The starting design was an antibody Fv aimed at the chromophore lyase CpcT/CpeT of Paulinella chromatophora, and it had no dependable placement on that target. All structures and effects described here came from computation, not from experiment.

Target: MSASLSQLVHQLSARFNNQQQAFDNPPLYAHIVVNCRPLVHLLPGSLLIEQSYAMDPLKPYRIRVLRAQTRDEKLIIFSYSLSDEQKYWGSVYEPERMLKIEEKDLQAIEGCNYIVRKKNSNFIGEVEPGCRCLVDRKGVTTYIVSKFELTNKGEMRTLDRGHNPVTHEQLWGSLGGVFEFNRTTDFSKEIPYDWIEEWKK

Starting design: VH: QVQLVQSGSELKKPGASVKVSCKASGYTFTSYDMNWVRQAPGQGLEWMGWINPNSGNTTYAQGFTGRFVFSLDTSVSTAYLQISSLKAEDTAVYYCAREFWSGYEDFDYWGQGTLVTVSS VL: DIQLTQSPSFLSASVGDRVTITCRASQGIDYYLAWYQQKPGKAPKLLIYDASTLQSGVPSRFSGSGSGTEFTLTISSLQPEDFATYYCQQYNNWPTFGGGTKVEIK

In silico complex, binder last:
Amino acid sequence: MSASLSQLVHQLSARFNNQQQAFDNPPLYAHIVVNCRPLVHLLPGSLLIEQSYAMDPLKPYRIRVLRAQTRDEKLIIFSYSLSDEQKYWGSVYEPERMLKIEEKDLQAIEGCNYIVRKKNSNFIGEVEPGCRCLVDRKGVTTYIVSKFELTNKGEMRTLDRGHNPVTHEQLWGSLGGVFEFNRTTDFSKEIPYDWIEEWKK
Amino acid sequence: QVQLVQSGSELKKPGASVKVSCKASGYTFTSYDMNWVRQAPGQGLEWMGWINPNSGNTTYAQGFTGRFVFSLDTSVSTAYLQISSLKAEDTAVYYCAREFWSGYEDFDYWGQGTLVTVSS
Amino acid sequence: DIQLTQSPSFLSASVGDRVTITCRASQGIDYYLAWYQQKPGKAPKLLIYDASTLQSGVPSRFSGSGSGTEFTLTISSLQPEDFATYYCQQYNNWPTFGGGTKVEIK
């Protein structure tokens, strides 16, 4: 289990880009950049994630802190929001600004953790069951169904959908669209050795 | 508006072959594994296996490793099930069903089913 | 292979009744369980996945619970359109289906 946790954090620690998909399929897929980078001064497994349109890399539409851990023999990615998100936009490109994020700035997002399992050298994750990961979109509250697959070759596939919490009707997200990302920058060398040693205990 | 539309029912004699088609629309065909599920008359559901539309790789459940062949034509977003050397016990409804990928075999969309009847 | 045992195999109920169907796995499957509804001559319809998550478009009178080896599907107030056969299916490993539960009108 500790080897899988280390591998998960290594494979997450990257910049991902769906450029091939976006250029081959206009206007079906937006061109997205996902940066996921270790927060080396925080608790082990902490990553800053920024998701942005490629034309606006410094204005992410989503910024979160993730914390990958083993809990009860399961791999779990805990999700945290930042108190004052806009202050930290673009920090994933500026390590000195990343160091200013503190544990007190993190607020756990109830119901939005990812349950991860390893299958055939790939990591497969989904938002925990219970329909409790709520997000407001265009004035309507939805719960998120979210899935990802992460290969040992640096590929990442994602699916996100929003549903009505009462009727369970899908209100946004594609039924047929899966975002397909390739690894474009490797941040895994930034993972502190102390984290790896902690996971062995 | 995800749809899986299967070919029509077939009446065959023992020893013949049949090829069932499953045409997908409303999603990226290569992003989801295609599964085949059998249901004999009055019986429950039986998973037959899957094909990965991106790689062409197949997995067959035990009992389906001989006369049953999955294939596809990605240019028309269509999966196929071919059954050779048909036997009376192959009489069943055959469904195609979609999954996200090999780690999530909850089947969110199904074809309408194709009845294959094998009789003398 | 992971075997799923559904109970009961048959159930007779009236409109408005609360119906509970159980599915027991031969080994732990965490929460990787789906429920399907199938009406005669129709394809199965996904109702619930990951044990408790309701599929889009499914009425809220359907609910699922359980983890590990014991799972339940509940219909809080049976409607005329709910008379069907219900199947559980696990996907912790190679998919297997339960034997089905036929819900008939009393």
């Amino acid at each position: 289990m500790s080897a899988s946790l280390s591998q998960l954090v290594h494979q997450l620690s990257a910049r991902f880009n769906n450029q091939q998909q976006a250029f081959d399929n206009p206007p079906l897929y937006a061109h997205i950049v996902v940066n996921c980078r270790p927060l080396v001064h925080l608790l082990p497994g902490s990553l800053l994630i920024e998701q942005s349109y490629a034309m606006d890399p410094l204005k992410p539409y989503r910024i979160r802190v993730l914390r990958a851990q083993t809990r009860d023999e399961k791999l779990i990615i805990f999700s945290y929001s930042l108190s004052d998100e806009q202050k930290y936009w673009g920090s994933v490109y500026e390590p000195e600004r990343m160091l200013k994020i503190e544990e007190k700035d993190l607020q756990a997002i109830e119901g939005c953790n990812y349950i991860v399992r390893k299958k055939n050298s790939n990591f497969i994750g989904e938002v925990e069951p219970g329909c409790r990961c709520l997000v407001d979109r265009k004035g309507v509250t939805t719960y998120i169904v979210s899935k990802f697959e992460l290969t040992n070759k640096g590929e990442m596939r994602t699916l996100d959908r929003g549903h009505n919490p009462v009727t369970h009707e899908q209100l946004w997200g594609s039924l047929g669209g899966v975002f397909e990302f390739n690894r474009t920058t490797d941040f895994s060398k930034e993972i502190p050795y102390d984290w790896i040693e902690e996971w062995k205990k | 508006q995800v749809q899986l539309v299967q070919s029509g029912s077939e009446l065959k004699k023992p020893g013949a072959s049949v090829k069932v088609s499953c045409k997908a629309s409303g999603y990226t065909f290569t992003s989801y594994d295609m599964n085949w599920v059998r249901q004999a008359p009055g019986q429950g559901l039986e998973w037959m296996g899957w094909i990965n539309p991106n790689s062409g790789n197949t997995t067959y459940a035990q009992g389906f490793t001989g006369r049953f062949v999955f294939s596809l034509d990605t240019s028309v977003s269509t999966a196929y099930l071919q059954i050779s050397s048909l036997k009376a016990e192959d009489t069943a409804v055959y469904y195609c069903a979609r999954e996200f990928w090999s780690g999530y075999e909850d089947f969110d969309y199904w074809g309408q089913g194709t009845l294959v009847t094998v009789s003398s | 292979d992971i075997q799923l045992t559904q109970s009961p195999s048959f159930l007779s109920a009236s409109v408005g009744d609360r119906v509970t169907i159980t599915c027991r796995a031969s080994q732990g499957i965490d929460y990787y369980l789906a429920w399907y509804q199938q009406k005669p001559g129709k394809a199965p319809k996904l109702l619930i996945y990951d044990a408790s998550t309701l599929q889009s478009g499914v009425p809220s009178r359907f609910s699922g619970s359980g983890s590990g080896t014991e799972f339940t599907l509940t219909i809080s107030s049976l409607q005329p359109e709910d008379f069907a056969t219900y199947y559980c299916q696990q996907y912790n490993n190679w998919p297997t289906f339960g034997g089905g539960t036929k819900v008939e009108i009393k």

HC and LC mark the binder's heavy and light chains, each numbered sequentially. Residues without a chain label belong to the target.

## Mutant 1

HC Ser31Glu + HC Trp101His + HC Tyr104Gln added an acid to CDR-H1 and made CDR-H3 more polar. The old residues had no assignable contacts. The mutant ranked as poorly as the start and was likewise unplaced.

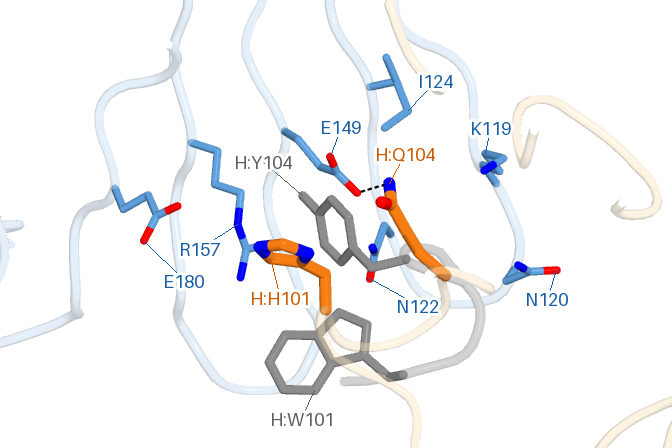
HC Trp101His + HC Tyr104Gln, with old side chains (gray) overlaid on the new pose (new side chains orange) near target Lys119, Ile124 and Glu149 (blue). Throughout, dashed lines are the polar contacts of just the one model drawn; the text counts only contacts that most of the models share.

## Mutant 2

LC Tyr32Glu + LC Leu54Tyr altered CDR-L1 and CDR-L2, again at residues without known partners. Predicted binding stayed just as poor, with no reliable pose to interpret.

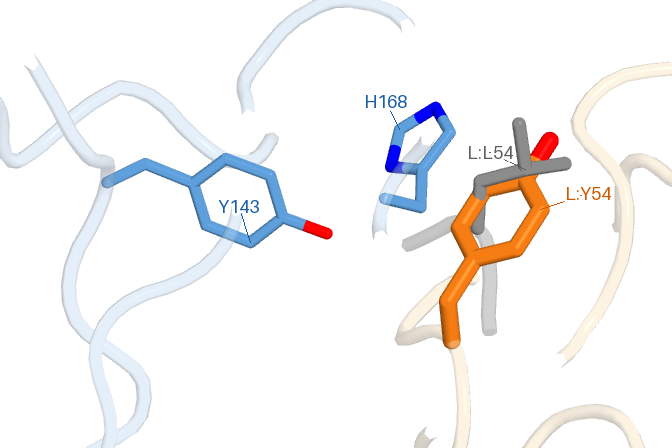
LC Leu54Tyr with target Tyr143 and His168.

## Mutant 3

LC Asp30Ser + LC Tyr31Ser + LC Asp50Ala trimmed two acids and a ring, none with defined contacts. The ranking did not move, and the placement remained uncertain.

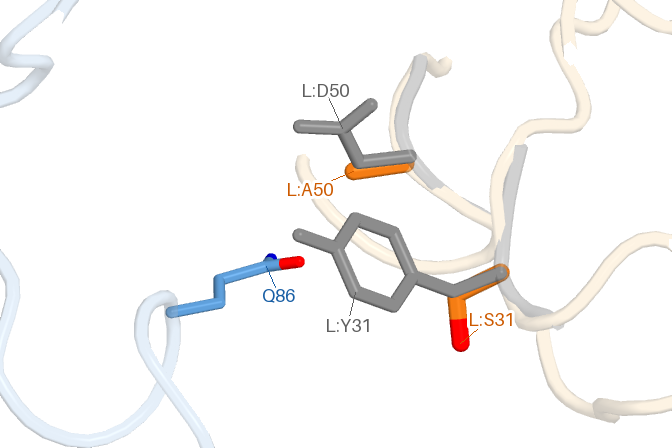
LC Tyr31Ser + LC Asp50Ala near target Gln86, with the old binder overlaid.

## Mutant 4

HC Asn54Arg + HC Ser55Thr + HC Asn57Asp replaced three CDR-H2 residues with no established partners. Predicted binding was greatly improved, and this became the current lead.

The Fv now settled against the target's strands. HC Arg54 lay against Arg157 despite their shared charge, while the other two made no lasting contact. These contacts did not explain so large a gain, and no swap was tested alone.

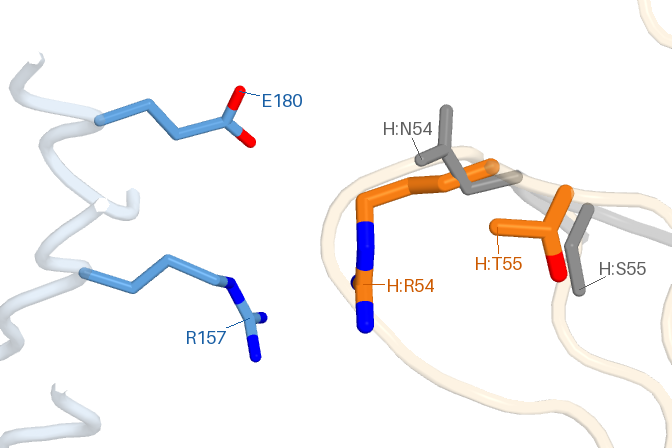
HC Asn54Arg + HC Ser55Thr with target Arg157 and Glu180.

## Mutant 5

HC Phe100Trp + HC Trp101Tyr changed two CDR-H3 rings. HC Phe100 had rested on Lys147, Arg157, Leu159 and Val178, and HC Trp101 on Ile124, Lys147, Phe148 and Glu149. Predicted binding was essentially unchanged, so the current lead stayed.

HC Trp100 traded Val178 for Phe148. HC Tyr101 kept Ile124 and Glu149 and hydrogen-bonded to Asn122, so gains and losses may have cancelled.

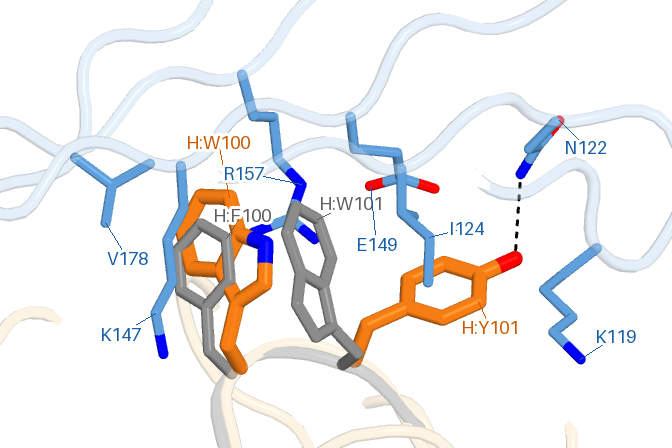
HC Phe100Trp + HC Trp101Tyr with target Asn122, Ile124, Lys147 and Arg157.

## Mutant 6

HC Phe100Trp + HC Trp101Phe + LC Asp50Trp varied the same rings and removed a CDR-L2 acid lying near Glu126. The mutant ranked lower and was dropped.

LC Trp50 covered Ile115, Glu126 and Pro129 and bonded to the Val127 backbone. HC Trp100 met Leu159 and Arg161, and HC Phe101 reached Arg157 and Val178. The pose shifted, forming new hydrogen bonds but parting HC Thr28 from Tyr29 and HC Tyr104 from Ile124. Such losses perhaps outweighed the relief of charge repulsion.

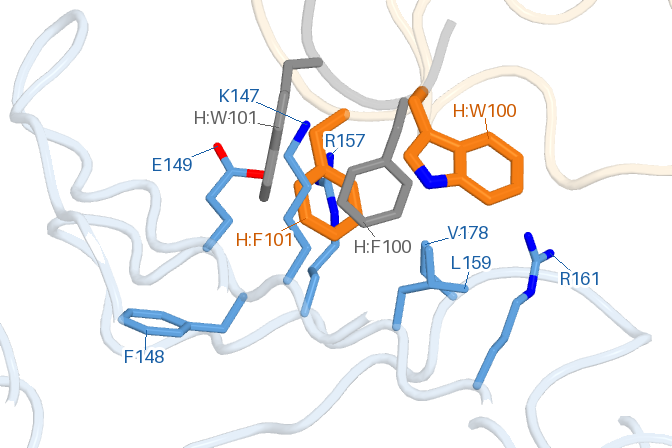
HC Phe100Trp + HC Trp101Phe with target Lys147, Leu159 and Arg161.

## Mutant 7

HC Gly103Asp put an acid at a CDR-H3 position with no regular target contact. It was predicted to impair binding severely and was discarded.

The Fv lost its defined pose. Glycine probably allowed a loop shape or close approach that aspartate could not.

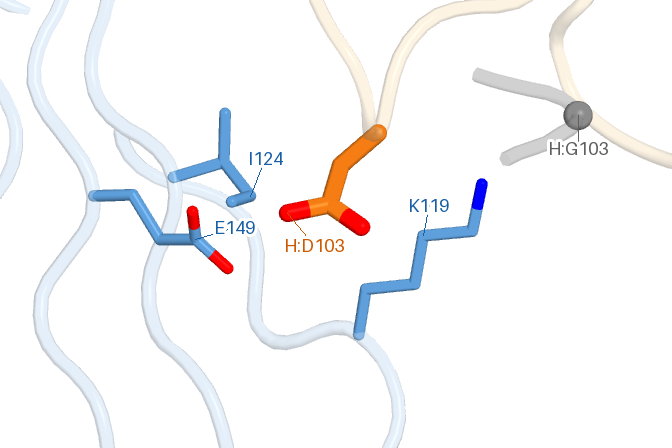
HC Gly103Asp near target Lys119, Ile124 and Glu149, with the old binder overlaid.

## Mutant 8

HC Phe100Trp + HC Trp101Phe + LC Asp50Tyr again replaced the rings on Lys147 and the acid near Glu126. It ranked about level with the current lead, which was retained.

Both heavy-chain rings still touched Lys147. LC Tyr50 lay on Glu126, Glu128 and Pro129 and bonded to the Val127 backbone. In a shifted pose, HC Glu105 gained a salt bridge to Arg117, possibly offset by HC Tyr104 leaving Ile124 and LC Tyr31 losing its bond to Glu126.

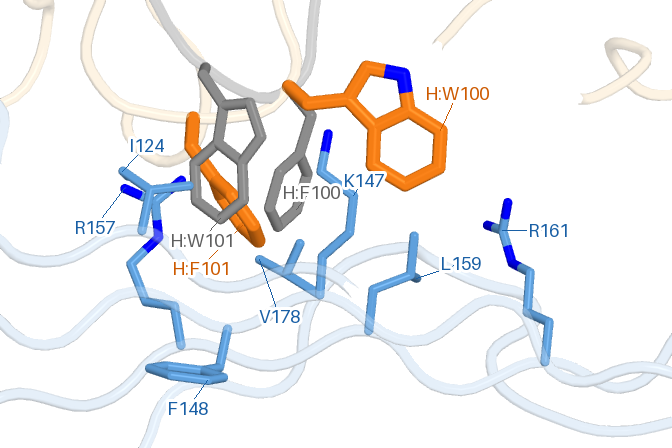
HC Phe100Trp + HC Trp101Phe with target Ile124, Lys147 and Leu159.

## Mutant 9

HC Asp106Ala + LC Asp50Tyr removed two acids, the first without a steady partner and the second beside Glu126. Predicted binding was reduced, and the mutant was set aside.

LC Tyr50 bonded to the Glu126 and Val127 backbones, and HC Ala106 stayed out of contact. The pose moved, drawing HC Trp101 from Ile124 toward Arg157 and separating CDR-H1 contacts with Tyr29 and Val178, a plausible source of the loss.

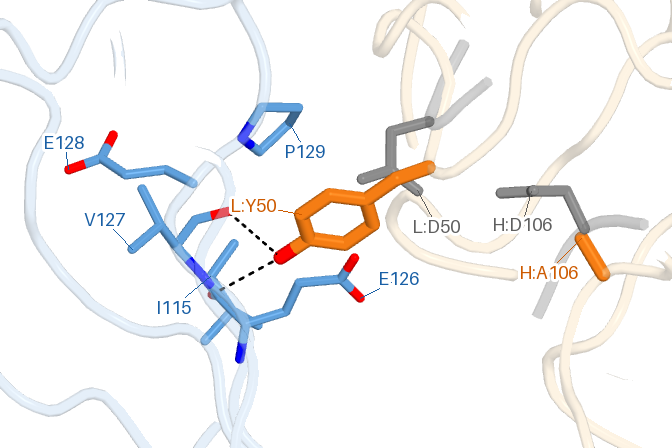
HC Asp106Ala + LC Asp50Tyr with target Glu126, Val127 and Pro129.

## Mutant 10

HC Phe100Trp + HC Trp101Phe changed only the rings spanning Ile124, Lys147 and Val178. The pair was predicted to improve binding and became the current lead.

HC Trp100 touched Lys147 and Arg161, while HC Phe101 spread across Lys147 to Glu149, Arg157 to Leu159, and Val178. That broad fit may explain its advantage over tyrosine in mutant 5. By comparison, adding a ring at LC position 50 had erased the benefit in mutants 6 and 8.

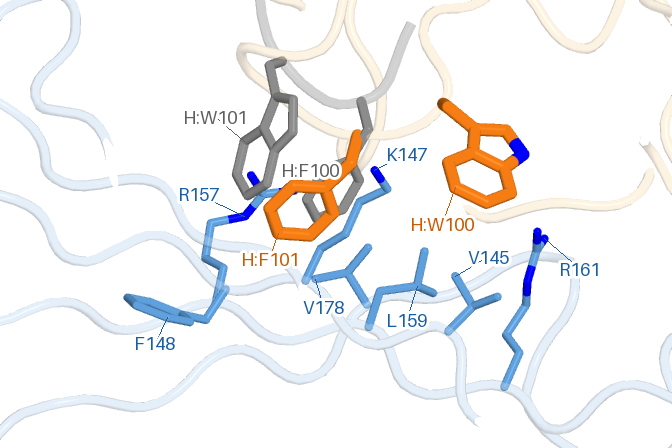
HC Phe100Trp + HC Trp101Phe near target Lys147, Arg157 and Arg161, with the old binder overlaid.

## Mutant 11

HC Glu99Gly + HC Trp100Phe + HC Phe101Trp + LC Asp50Tyr restored the original rings on Lys147 and removed two acids. HC Glu99 had lacked a stable contact, and LC Asp50 still faced Glu126. The mutant ranked higher, and all four swaps were carried forward.

HC Phe100 regained its earlier packing and bonded through its backbone to Arg157. HC Trp101 lay along Ile124 to Glu126 and Lys147. LC Tyr50 sat as in mutant 8, while LC Tyr31 left Ile115 and Glu126. Since LC Tyr50 had brought no gain before, the noncontacting HC Gly99 may have helped the loop accommodate it, though this was not isolated.

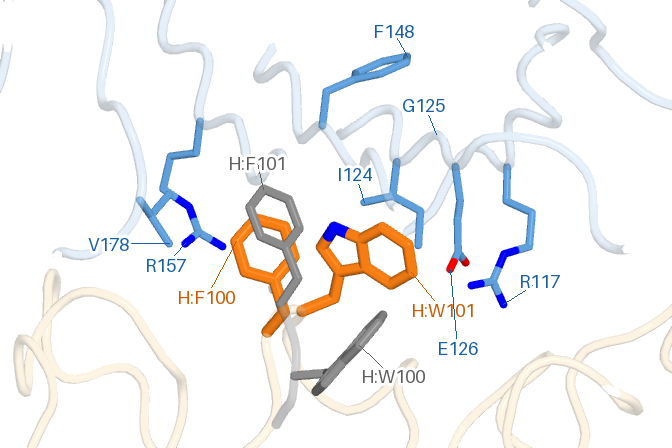
HC Trp100Phe + HC Phe101Trp near target Ile124, Glu126 and Arg157, with the old binder overlaid.

## Mutant 12

HC Tyr104Asp + LC Tyr31Leu replaced one ring lying on Lys119 and Ile124 and another on Pro129. Predicted binding was sharply reduced, and the current lead stood.

HC Asp104 kept a backbone bond to Arg117 and formed a salt bridge with Lys119, but lost Ile124. LC Leu31 still touched Pro129. Elsewhere, CDR-H1 came off Val178 and HC Arg54 off Arg157. The new charge pair apparently could not replace the lost packing, though either swap could have contributed.

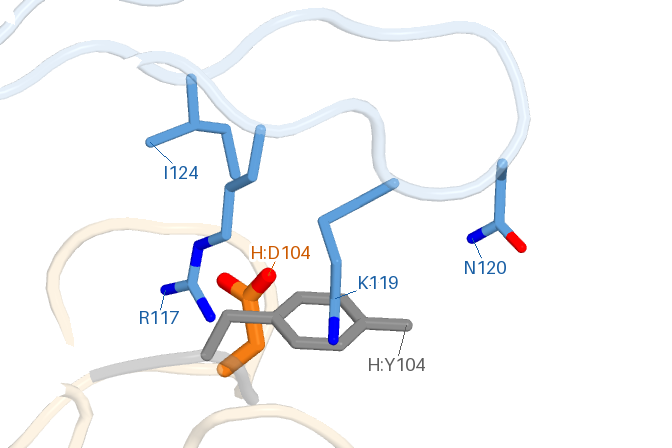
HC Tyr104Asp with target Arg117, Lys119 and Ile124.

## Mutant 13

HC Trp101Tyr + HC Asp106Glu + LC Trp94His changed the ring along Ile124, an acid that only grazed Lys147, and a CDR-L3 residue without a steady partner. The mutant ranked slightly higher and became the current lead.

HC Tyr101 contacted Ile124, Lys147 and Glu149 and bonded to the Gly125 backbone. HC Glu106, one carbon longer, formed a salt bridge with Lys147. Either could underlie the small gain, while LC His94 remained unengaged.

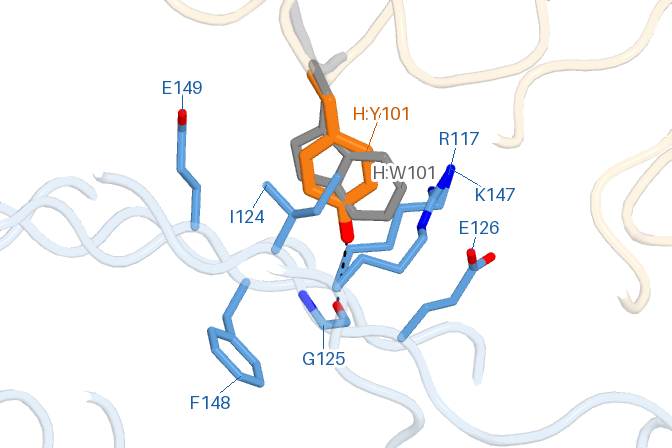
HC Trp101Tyr with target Ile124, Gly125, Lys147 and Glu149.

## Mutant 14

The swaps were HC Ser102Gly + HC Glu105Tyr + LC Thr53Arg + LC Asn92Asp + LC His94Leu. HC Glu105 had paired with Lys147, LC Thr53 had touched Cys131, and the LC Asn92 backbone had bonded to Lys119. The other two lacked lasting contacts. Predicted binding was slightly improved, and the swaps were kept.

LC Arg53 formed a salt bridge with Glu126 and leaned on Val145. HC Tyr105 covered Ile124 and Lys147 and took over the Gly125 bond from HC Tyr101, which now bonded to the Lys119 backbone. The remaining three positions behaved as before. The new ring and charge pair were plausible contributors, but could not be separated.

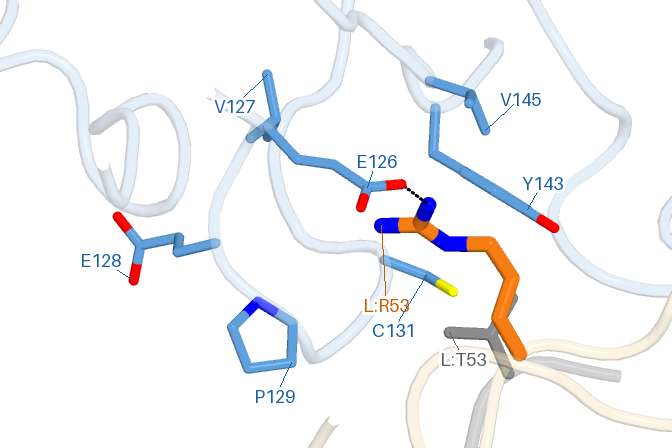
LC Thr53Arg with target Glu126, Cys131 and Val145.

## The resulting design

Mutant 14 was the best overall, ranking far above the start with a confidently modelled interface.

Final design: VH: QVQLVQSGSELKKPGASVKVSCKASGYTFTSYDMNWVRQAPGQGLEWMGWINPRTGDTTYAQGFTGRFVFSLDTSVSTAYLQISSLKAEDTAVYYCARGFYGGYYEFDYWGQGTLVTVSS VL: DIQLTQSPSFLSASVGDRVTITCRASQGIDYYLAWYQQKPGKAPKLLIYYASRLQSGVPSRFSGSGSGTEFTLTISSLQPEDFATYYCQQYDNLPTFGGGTKVEIK

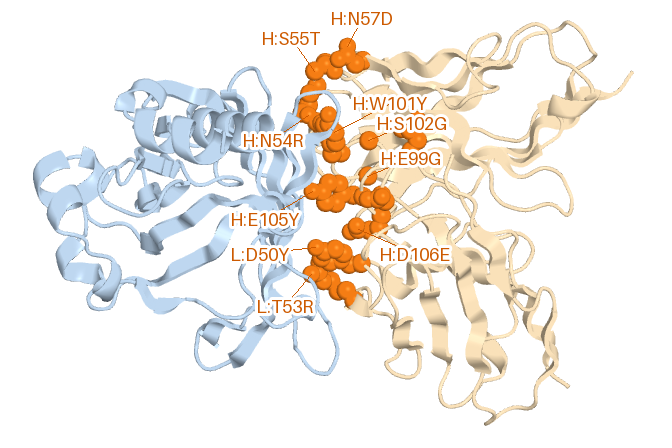
The final complex, with the target pale blue, the binder pale orange and side chains differing from the start as orange spheres.

The predictions favored an aromatic CDR-H3 across the target's strands, where rings could cover both nonpolar residues and the long stems of charged ones. HC Phe100 lay on Lys147, Phe148, Arg157 and Val178, with tyrosines at HC 101, 104 and 105 around Ile124. The preferred rings at HC 100 and 101 depended on their neighbors.

Complementary charges surrounded this core: HC Arg54 with Glu149, HC Glu106 with Lys147, LC Arg53 with Glu126 and LC Asp30 with Lys74. CDR-H1 held Tyr29 and Val178, and LC Tyr31 and LC Tyr50 covered Pro129.

The predictions argued against aspartate in place of HC Gly103, against losing the HC Tyr104 and LC Tyr31 rings together, and against bulk at LC 50 when it came with a shifted pose that pulled CDR-H3 rings off Ile124.